Q: The target is an IPTL-CTERM sorting domain-containing protein from Ottowia sp.

Target sequence: MFRRLMRRCLAVLICAGLPAAYAQVTTTVNYNLALSDGVLSNYHFDTGSPCNIHVVGSPTRFRTTTITVTAAGSYAFSDYIYLGGGNDGSLGIFTGAFDPANPATNCFAGVDDNATYTLPVGTYTLVLTALDGLTQIPGSFGYTITGPAAVAVGTAAEPTAVPTLSEWSMVLLASLASVLGLRRLRRRQA

Starting minibinder: DMSLEQKIKLEIFKILKQIKRVYTKQEDELKEIAEKNGEEELIPEIEAFFKPYKDKVDAAKQAL

The predicted pose of the binder on its target:
Amino acid sequence: MFRRLMRRCLAVLICAGLPAAYAQVTTTVNYNLALSDGVLSNYHFDTGSPCNIHVVGSPTRFRTTTITVTAAGSYAFSDYIYLGGGNDGSLGIFTGAFDPANPATNCFAGVDDNATYTLPVGTYTLVLTALDGLTQIPGSFGYTITGPAAVAVGTAAEPTAVPTLSEWSMVLLASLASVLGLRRLRRRQA
Amino acid sequence: DMSLEQKIKLEIFKILKQIKRVYTKQEDELKEIAEKNGEEELIPEIEAFFKPYKDKVDAAKQAL
């Protein structure tokens, strides 16, 4: 009786723990920098909280996007493009507006090449830039954000997103429903 | 356009960045070993070992 009960209790504890331990979601933030983008005089966001900002000696460019964190927790940021052999990005995380003349104001943390930070629920501004504005702009860059939930990304950094397979499926379903709805409406009018 | 001095400073900055990346990789590998062996109490000591070297690299970046 005791051995059967102990095995059942152990099995329940193991099963109940597993789903929570592996619930990690990755969000990708890709960006392009062009000569038309805003100028950063000559500074670089390095990994650190509070922000670790260095003078690089050359101007670069930046874009901003908004992210929304819906589940508080630990979020790992990674420069996956550079780590994969691509352009070397730099990323600043801001709790308020970014002023390129005062880059330390509202700066929560920087990322280069990767860093993990605890983020409360809220909205943050990402400042998306490059190390070398002379040789890597115009060019493509990207970060991943991995944490307990997907991070909602604004559209400023990705003007033309390529839909995923599931997004194409939703477009197909919506198109089919529209066609069927129009056919039903025509029959009623007749 | 960048001057020659500015180009040299940028290349030195890139070298310093690579040096910090090496320290960060070594620190992370040691922390992973500590976690894997159930010796998580060593993590603050590993961090304290690398911090002065990473700080010196950051100071060198600031001096450019």
């Amino acid at each position: 009786m005791f051995r059967r009960l102990m095995r059942r209790c152990l099995a329940v504890l193991i099963c109940a723990g597993l789903p929570a331990a592996y619930a990690q979601v990755t969000t990708t933030v890709n960006y392009n920098l062009a000569l038309s983008d805003g100028v950063l005089s000559n500074y670089h966001f390095d990994t650190g909280s509070p922000c670790n900002i260095h003078v690089v000696g050359s101007p670069t460019r930046f874009r901003t996007t908004t992210i929304t964190v819906t589940a508080a927790g630990s979020y790992a940021f990674s420069d996956y493009i550079y780590l994969g052999g691509g352009n070397d990005g730099s990323l600043g995380i801001f709790t308020g507006a970014f002023d390129p003349a005062n880059p330390a104001t509202n700066c929560f943390a920087g990322v280069d090449d990767n860093a993990t930070y605890t983020l409360p629920v809220g909205t943050y501004t990402l400042v998306l830039t490059a190390l070398d504005g002379l040789t890597q702009i115009p060019g493509s860059f990207g970060y991943t954000i991995t944490g307990p939930a997907a991070v909602a990304v604004g559209t400023a950094a990705e003007p033309t997103a390529v839909p995923t397979l599931s997004e194409w499926s939703m477009v197909l379903l919506a198109s089919l429903a529209s066609v069927l709805g129009l056919r039903r409406l025509r029959r009623r009018q007749a | 356009d960048m001057s020659l001095e500015q180009k040299i400073k940028l290349e030195i900055f890139k070298i310093l960045k690579q040096i910090k990346r090496v320290y960060t990789k070594q620190e992370d590998e040691l922390k992973e070993i500590a976690e894997k062996n159930g010796e998580e109490e060593l993590i603050p000591e590993i961090e304290a070992f690398f911090k002065p070297y990473k700080d010196k690299v950051d100071a060198a970046k600031q001096a450019l």

A: Every binding outcome here comes from a predicted interface, so structures and outcomes alike are computed rather than measured.

Q: What do Arg21Trp in the binder's first helix and Lys61Ser in its second do?

A: Predicted binding is reduced. Two positive side chains give way to a bulky aromatic and a small polar one. Neither this candidate nor the start docks reliably, so contacts cannot explain the difference. The start remains the baseline.

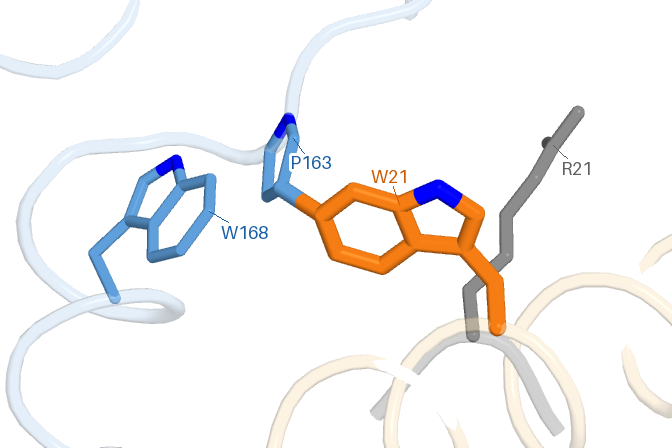
Arg21Trp with target Pro163 and Trp168, the old binder overlaid on the new pose (old side chain gray, new orange, target residues blue). Throughout, dashed lines are the polar contacts of just the one model drawn; the text goes by what most predictions agree on, which may be fewer bonds.

Q: What about Lys20Arg and Thr24Ser, both in the first helix?

A: The pair is computed to be favorable and becomes the baseline. The binder now has a defined placement, with Arg20 grazing target Asp113 and Ser24 grazing target Asn114. Arginine's broad positive group may suit the aspartate, and serine may fit more easily than branched threonine, but such light contacts explain little.

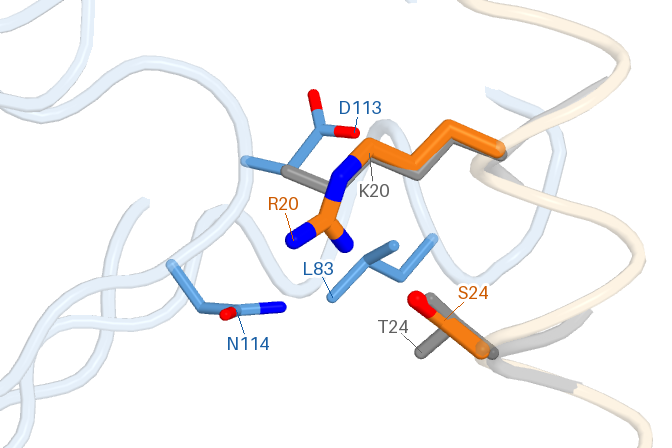
Lys20Arg and Thr24Ser with target Leu83, Asp113 and Asn114, the old binder overlaid on the new pose.

Q: And Asp58Leu with Gln62Lys, in the second helix?

A: This candidate is a poorer predicted binder, so the baseline stays. Asp58 has no consistent target contact, while Gln62 hydrogen-bonds to target Asn52. After the mutations, placement becomes uncertain. Losing that bond or exposing a greasy leucine could be responsible.

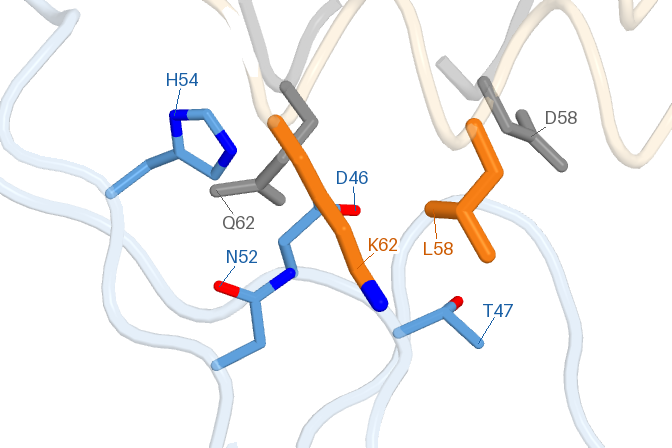
Gln62Lys and Asp58Leu with target Asp46, Thr47, Asn52 and His54.

Q: How do Leu10Phe and Val22Pro fare in the first helix?

A: Predicted binding is greatly improved, and both enter the baseline. Leu10 rests against target Val56 and Gly57; the larger phenylalanine keeps those loop contacts and also reaches target Ser58, Leu131 and Asp132. Position 22 makes no lasting contact either way, though proline could bend the helix.

Elsewhere, Arg20 gains a salt bridge to target Asp113, and Ser24 gains packing against target Leu83 and a backbone hydrogen bond with target Asn114. Binder Glu11 no longer sits near the like-charged target Asp132, while Gln18 loses a backbone hydrogen bond with target Tyr82. The ring's wider coverage is a plausible cause, but proline may contribute.

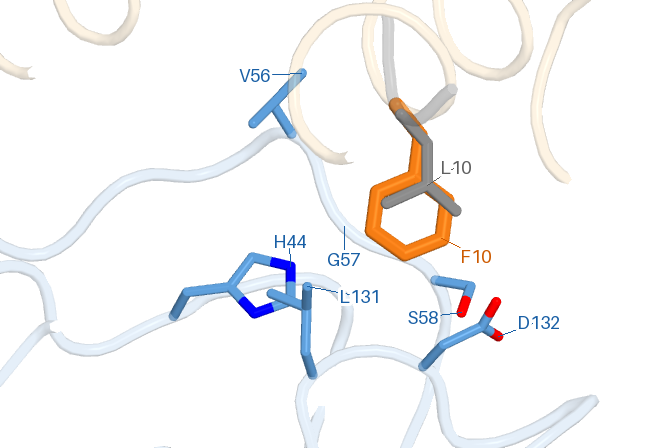
Leu10Phe with target His44, Val56, Gly57, Ser58, Leu131 and Asp132.

Q: What happens with Lys31Trp and Glu35Gln, farther along that helix?

A: They are predicted to be strongly deleterious and are dropped. In the baseline, Lys31 brushes target Ala76 and Thr116, and Glu35 lies against target Gln24. The candidate has no dependable binding position. Tryptophan may be too bulky here, or the lost charges may matter.

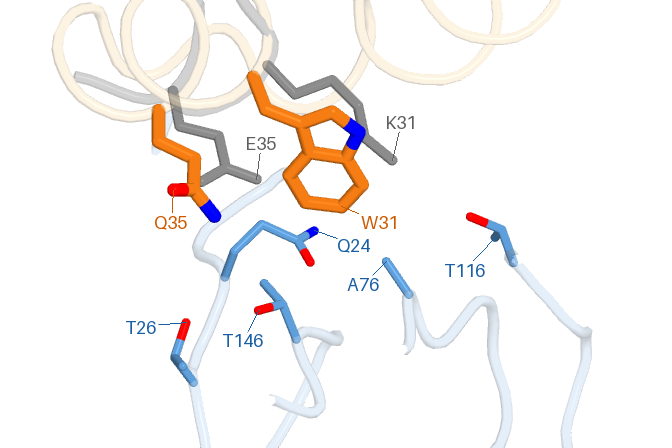
Lys31Trp and Glu35Gln overlaid on the earlier pose, with target Gln24, Ala76 and Thr116.

Q: And Asp28Leu in the first helix with Gln62Asn in the second?

A: This candidate is less likely to bind, by the model, and is set aside. Asp28 hydrogen-bonds to target strand residues Ser78 and Asn114. Leucine touches that serine but cannot make those bonds, and binder Ser24 also loses a hydrogen bond to target Asn114. Asn62 preserves the bond to target Asn52, so the disrupted polar network seems the likelier cause.

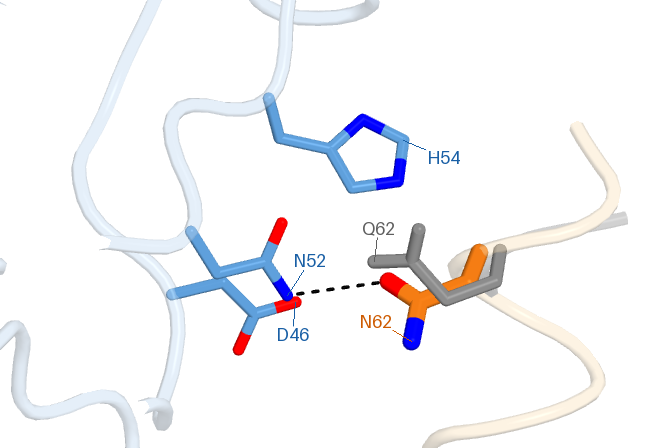
Gln62Asn with target Asp46, Asn52 and His54, the old binder overlaid on the new pose.

Q: What if Phe10Leu and Arg20Lys restore two starting residues?

A: Predicted binding is sharply reduced, and the baseline holds. Phe10 spans the target loops around Val56 and Leu131, while Arg20 pairs with target Asp113 and hydrogen-bonds to the backbone of target Asp112. Leucine covers less surface and lysine offers fewer bonding directions; either might explain why the candidate no longer docks reliably.

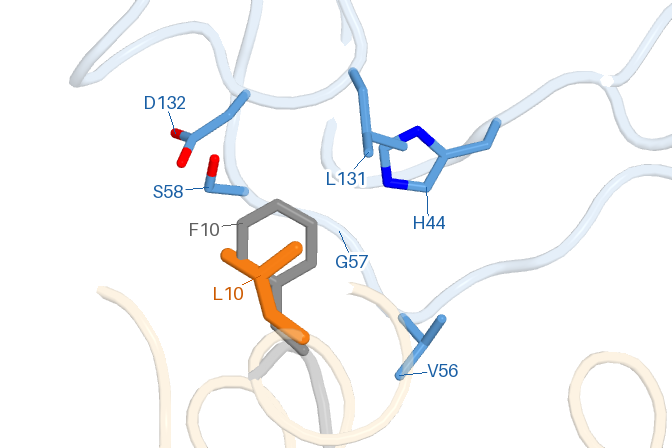
Phe10Leu overlaid on the earlier pose, with target Val56, Gly57, Ser58, Leu131 and Asp132.

Q: How about Met2Leu in the opening loop and Lys25Trp in the first helix?

A: The pair is computed to be highly unfavorable and is not kept. Met2 lies against target Ser58, and Lys25 against target Leu83. With these flexible chains replaced, the binder's position is unresolved, perhaps because branched leucine or rigid tryptophan adapts less well to the surface.

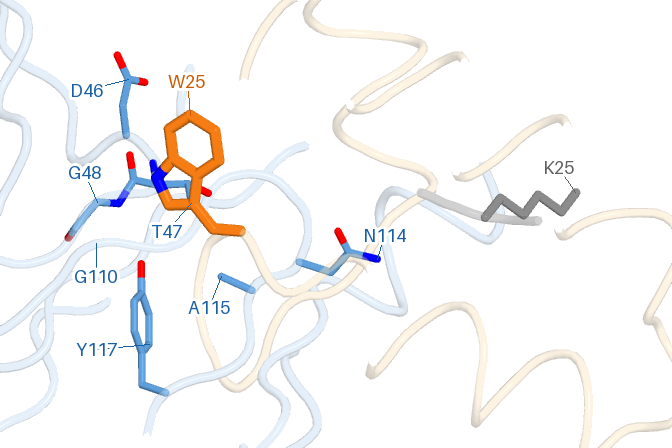
Lys25Trp overlaid on the earlier pose, with target Asp46, Thr47, Asn114 and Tyr117.

Q: What do Phe10His and Lys17Tyr do in the first helix?

A: They give a much poorer predicted binder with no settled placement, leaving the baseline as it is. Lys17 forms salt bridges with target Asp88, Asp112 and Asp113, lies against target Tyr82 and Leu131, and makes a backbone hydrogen bond with that tyrosine. Neutral Tyr17 cannot balance the acidic cluster, and histidine is smaller and more polar than Phe10. Both changes could hurt.

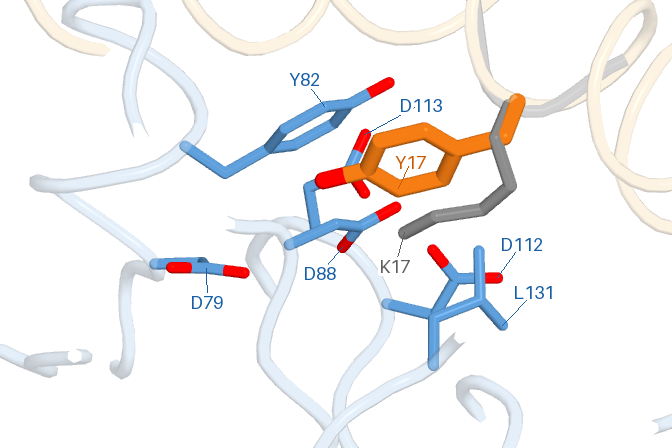
Lys17Tyr overlaid on the earlier pose, with target Tyr82, Asp88, Asp112, Asp113 and Leu131.

Q: And Phe10Leu paired with Gln18Pro?

A: That is predicted to be severely deleterious, so neither carries forward. The baseline has Phe10's broad packing and a hydrogen bond from Gln18 to target Tyr82; the candidate has no trustworthy interface. Proline lacks glutamine's bonding group and may distort the first helix, but its effect cannot be separated from losing the ring.

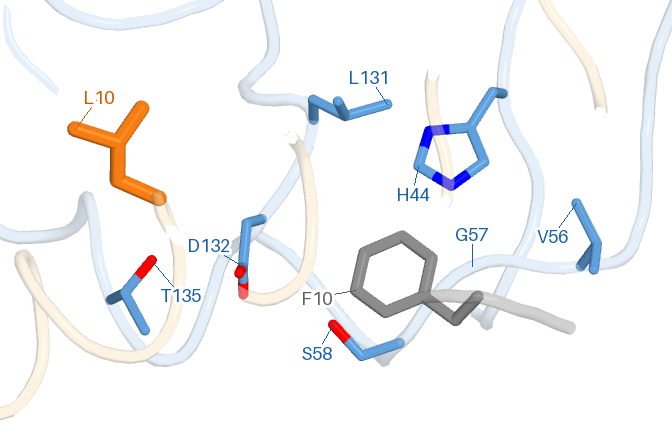
Phe10Leu overlaid on the earlier pose, with target His44, Val56, Leu131, Asp132 and Thr135.

Q: What about Gln18Asn with Asp58Pro?

A: The candidate is far less likely to bind, by the model, and is discarded. Its docking is uncertain. Shorter asparagine may not reach target Tyr82 as Gln18 does. Asp58 only skims target Thr47, so any harm from proline may come from disturbing the second helix.

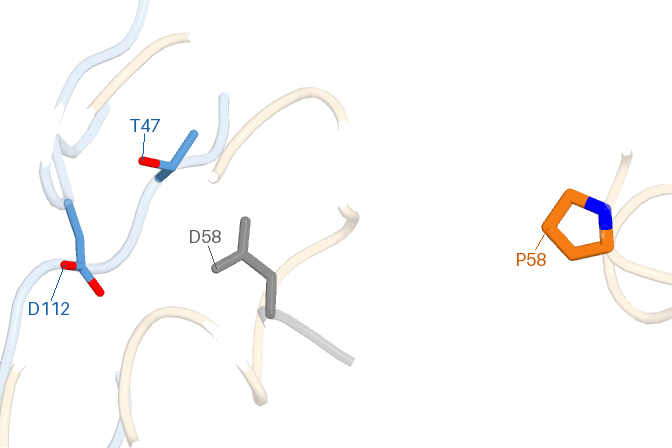
Asp58Pro overlaid on the earlier pose, with target Thr47 and Asp112.

Q: How do Arg20Ser and Glu27Gln in the first helix compare with the baseline?

A: Predicted binding is greatly reduced, with no clear docking position, and the baseline stands. Serine has neither the charge nor the reach for Arg20's salt bridge to target Asp113. Glu27 only grazes target Asn114, making the lost arginine the stronger suspect, though unproven.

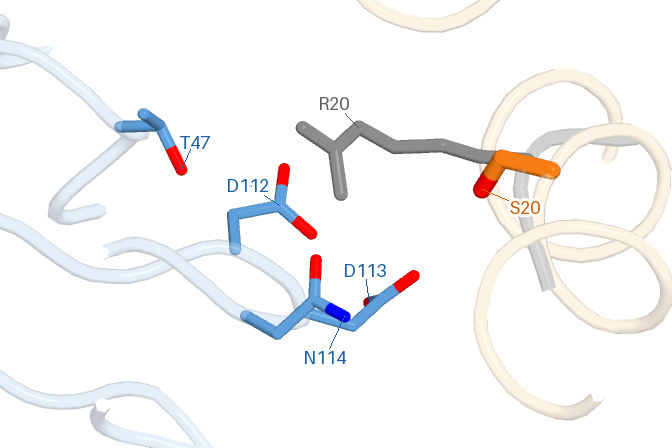
Arg20Ser overlaid on the earlier pose, with target Thr47, Asp112, Asp113 and Asn114.

Q: And Arg20Gln with Ser24Leu?

A: These are computed to be very unfavorable and are left behind. The model cannot place the candidate reliably. Glutamine can hydrogen-bond but cannot form the salt bridge to target Asp113. Ser24 sits against target Leu83 and bonds to target Asn114, so leucine removes a hydroxyl and may crowd a close approach.

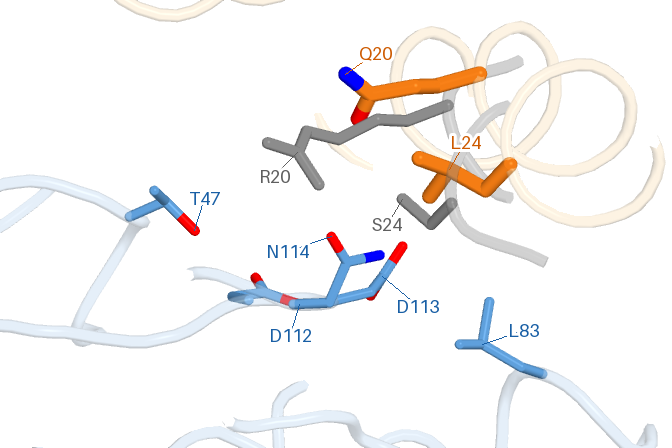
Ser24Leu and Arg20Gln with target Leu83, Asp112, Asp113 and Asn114.

Q: What comes of Gln18Glu with Gln62Lys?

A: This candidate is a better predicted binder and becomes the baseline. Gln18's hydrogen bond to target Tyr82 becomes a light touch from Glu18. Gln62's bond to target Asn52 gives way to Lys62 brushing target His54. These contacts do not explain the gain. Gln62Lys also appears in the unfavorable pair with Asp58Leu, so the partner mutation or the background seems to matter.

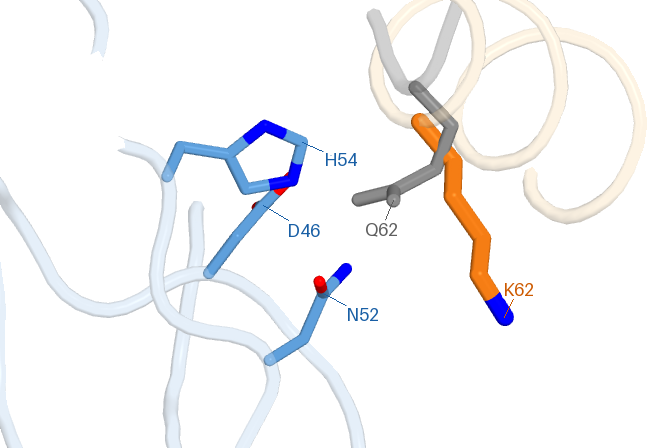
Gln62Lys with target Asp46, Asn52 and His54.

Q: What about Gln6Met and Asp28Asn in the first helix?

A: The pair is predicted to be deleterious and is not adopted. Gln6 skims target Val55, Val56 and Gly57, whereas methionine settles against Val56. Asn28 keeps aspartate's hydrogen bonds to target Ser78 and Asn114. The contacts offer no clear cause, although a neutral amide may accept those bonds more weakly.

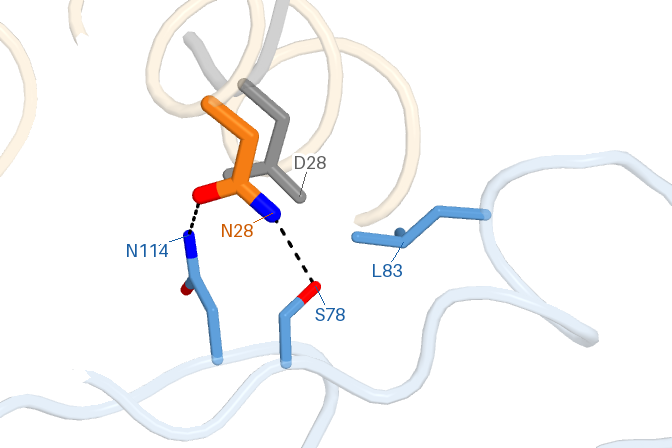
Asp28Asn with target Ser78, Leu83 and Asn114.

Q: And Arg20Lys with Lys61Met?

A: Predicted binding is steeply reduced, so the baseline is retained. Arg20 pairs with target Asp113 and here bonds to the backbone of target Asn114, while Lys61 forms salt bridges with target Asp46 and Asp112. The candidate lacks a reliable placement, possibly because methionine removes a useful charge or lysine cannot reproduce arginine's geometry.

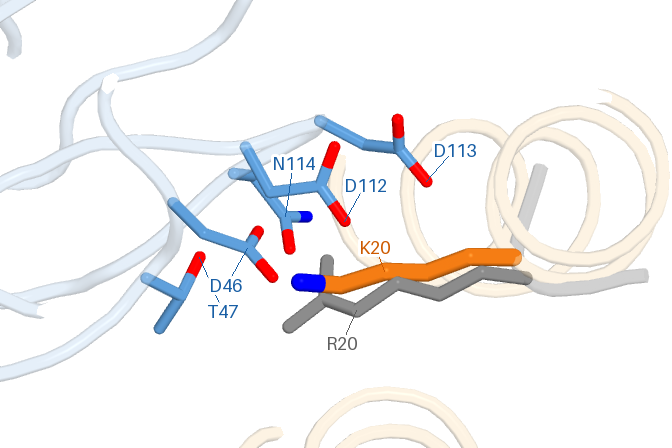
Arg20Lys overlaid on the earlier pose, with target Asp46, Asp112, Asp113 and Asn114.

Q: Which design comes out best overall?

A: The one carrying Leu10Phe, Gln18Glu, Lys20Arg, Val22Pro, Thr24Ser and Gln62Lys. It is a far better predicted binder than the start, with a confidently modelled interface.

Final sequence: DMSLEQKIKFEIFKILKEIRRPYSKQEDELKEIAEKNGEEELIPEIEAFFKPYKDKVDAAKKAL

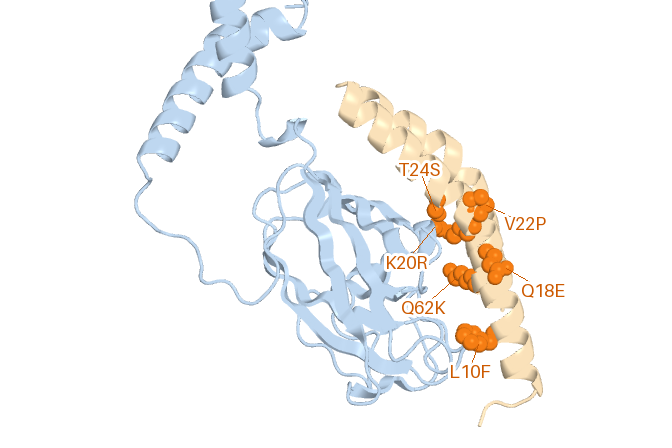
The final complex, with the target pale blue, the binder pale orange and side chains that differ from the start as orange spheres.

Q: What does this target want from a binder?

A: Mutations come in pairs here, so individual roles are inferred. The predictions favor aromatic packing against the target loops around Val56 and Leu131, supplied by binder Phe10 and the unmutated Phe13. They also favor long, positive side chains facing the target's aspartates: Lys14 at Asp132, Lys17 at Asp88 and Asp112, Arg20 at Asp113, and Lys61 at Asp46 and Asp112.

Near target Asn114, they favor small, polar Ser24 and negative Asp28, which also bonds to target Ser78. The binder's flexible Arg21 and Lys25 cover target Leu83.

Predicted binding suffers in candidates that shrink Phe10, replace Arg20 even with lysine, remove the charge at 17 or 61, put leucine at 24 or 28, or put tryptophan at 21, 25 or 31. Proline is accommodated at binder position 22, which makes no lasting target contact, but the predictions favor avoiding it at 18 and 58.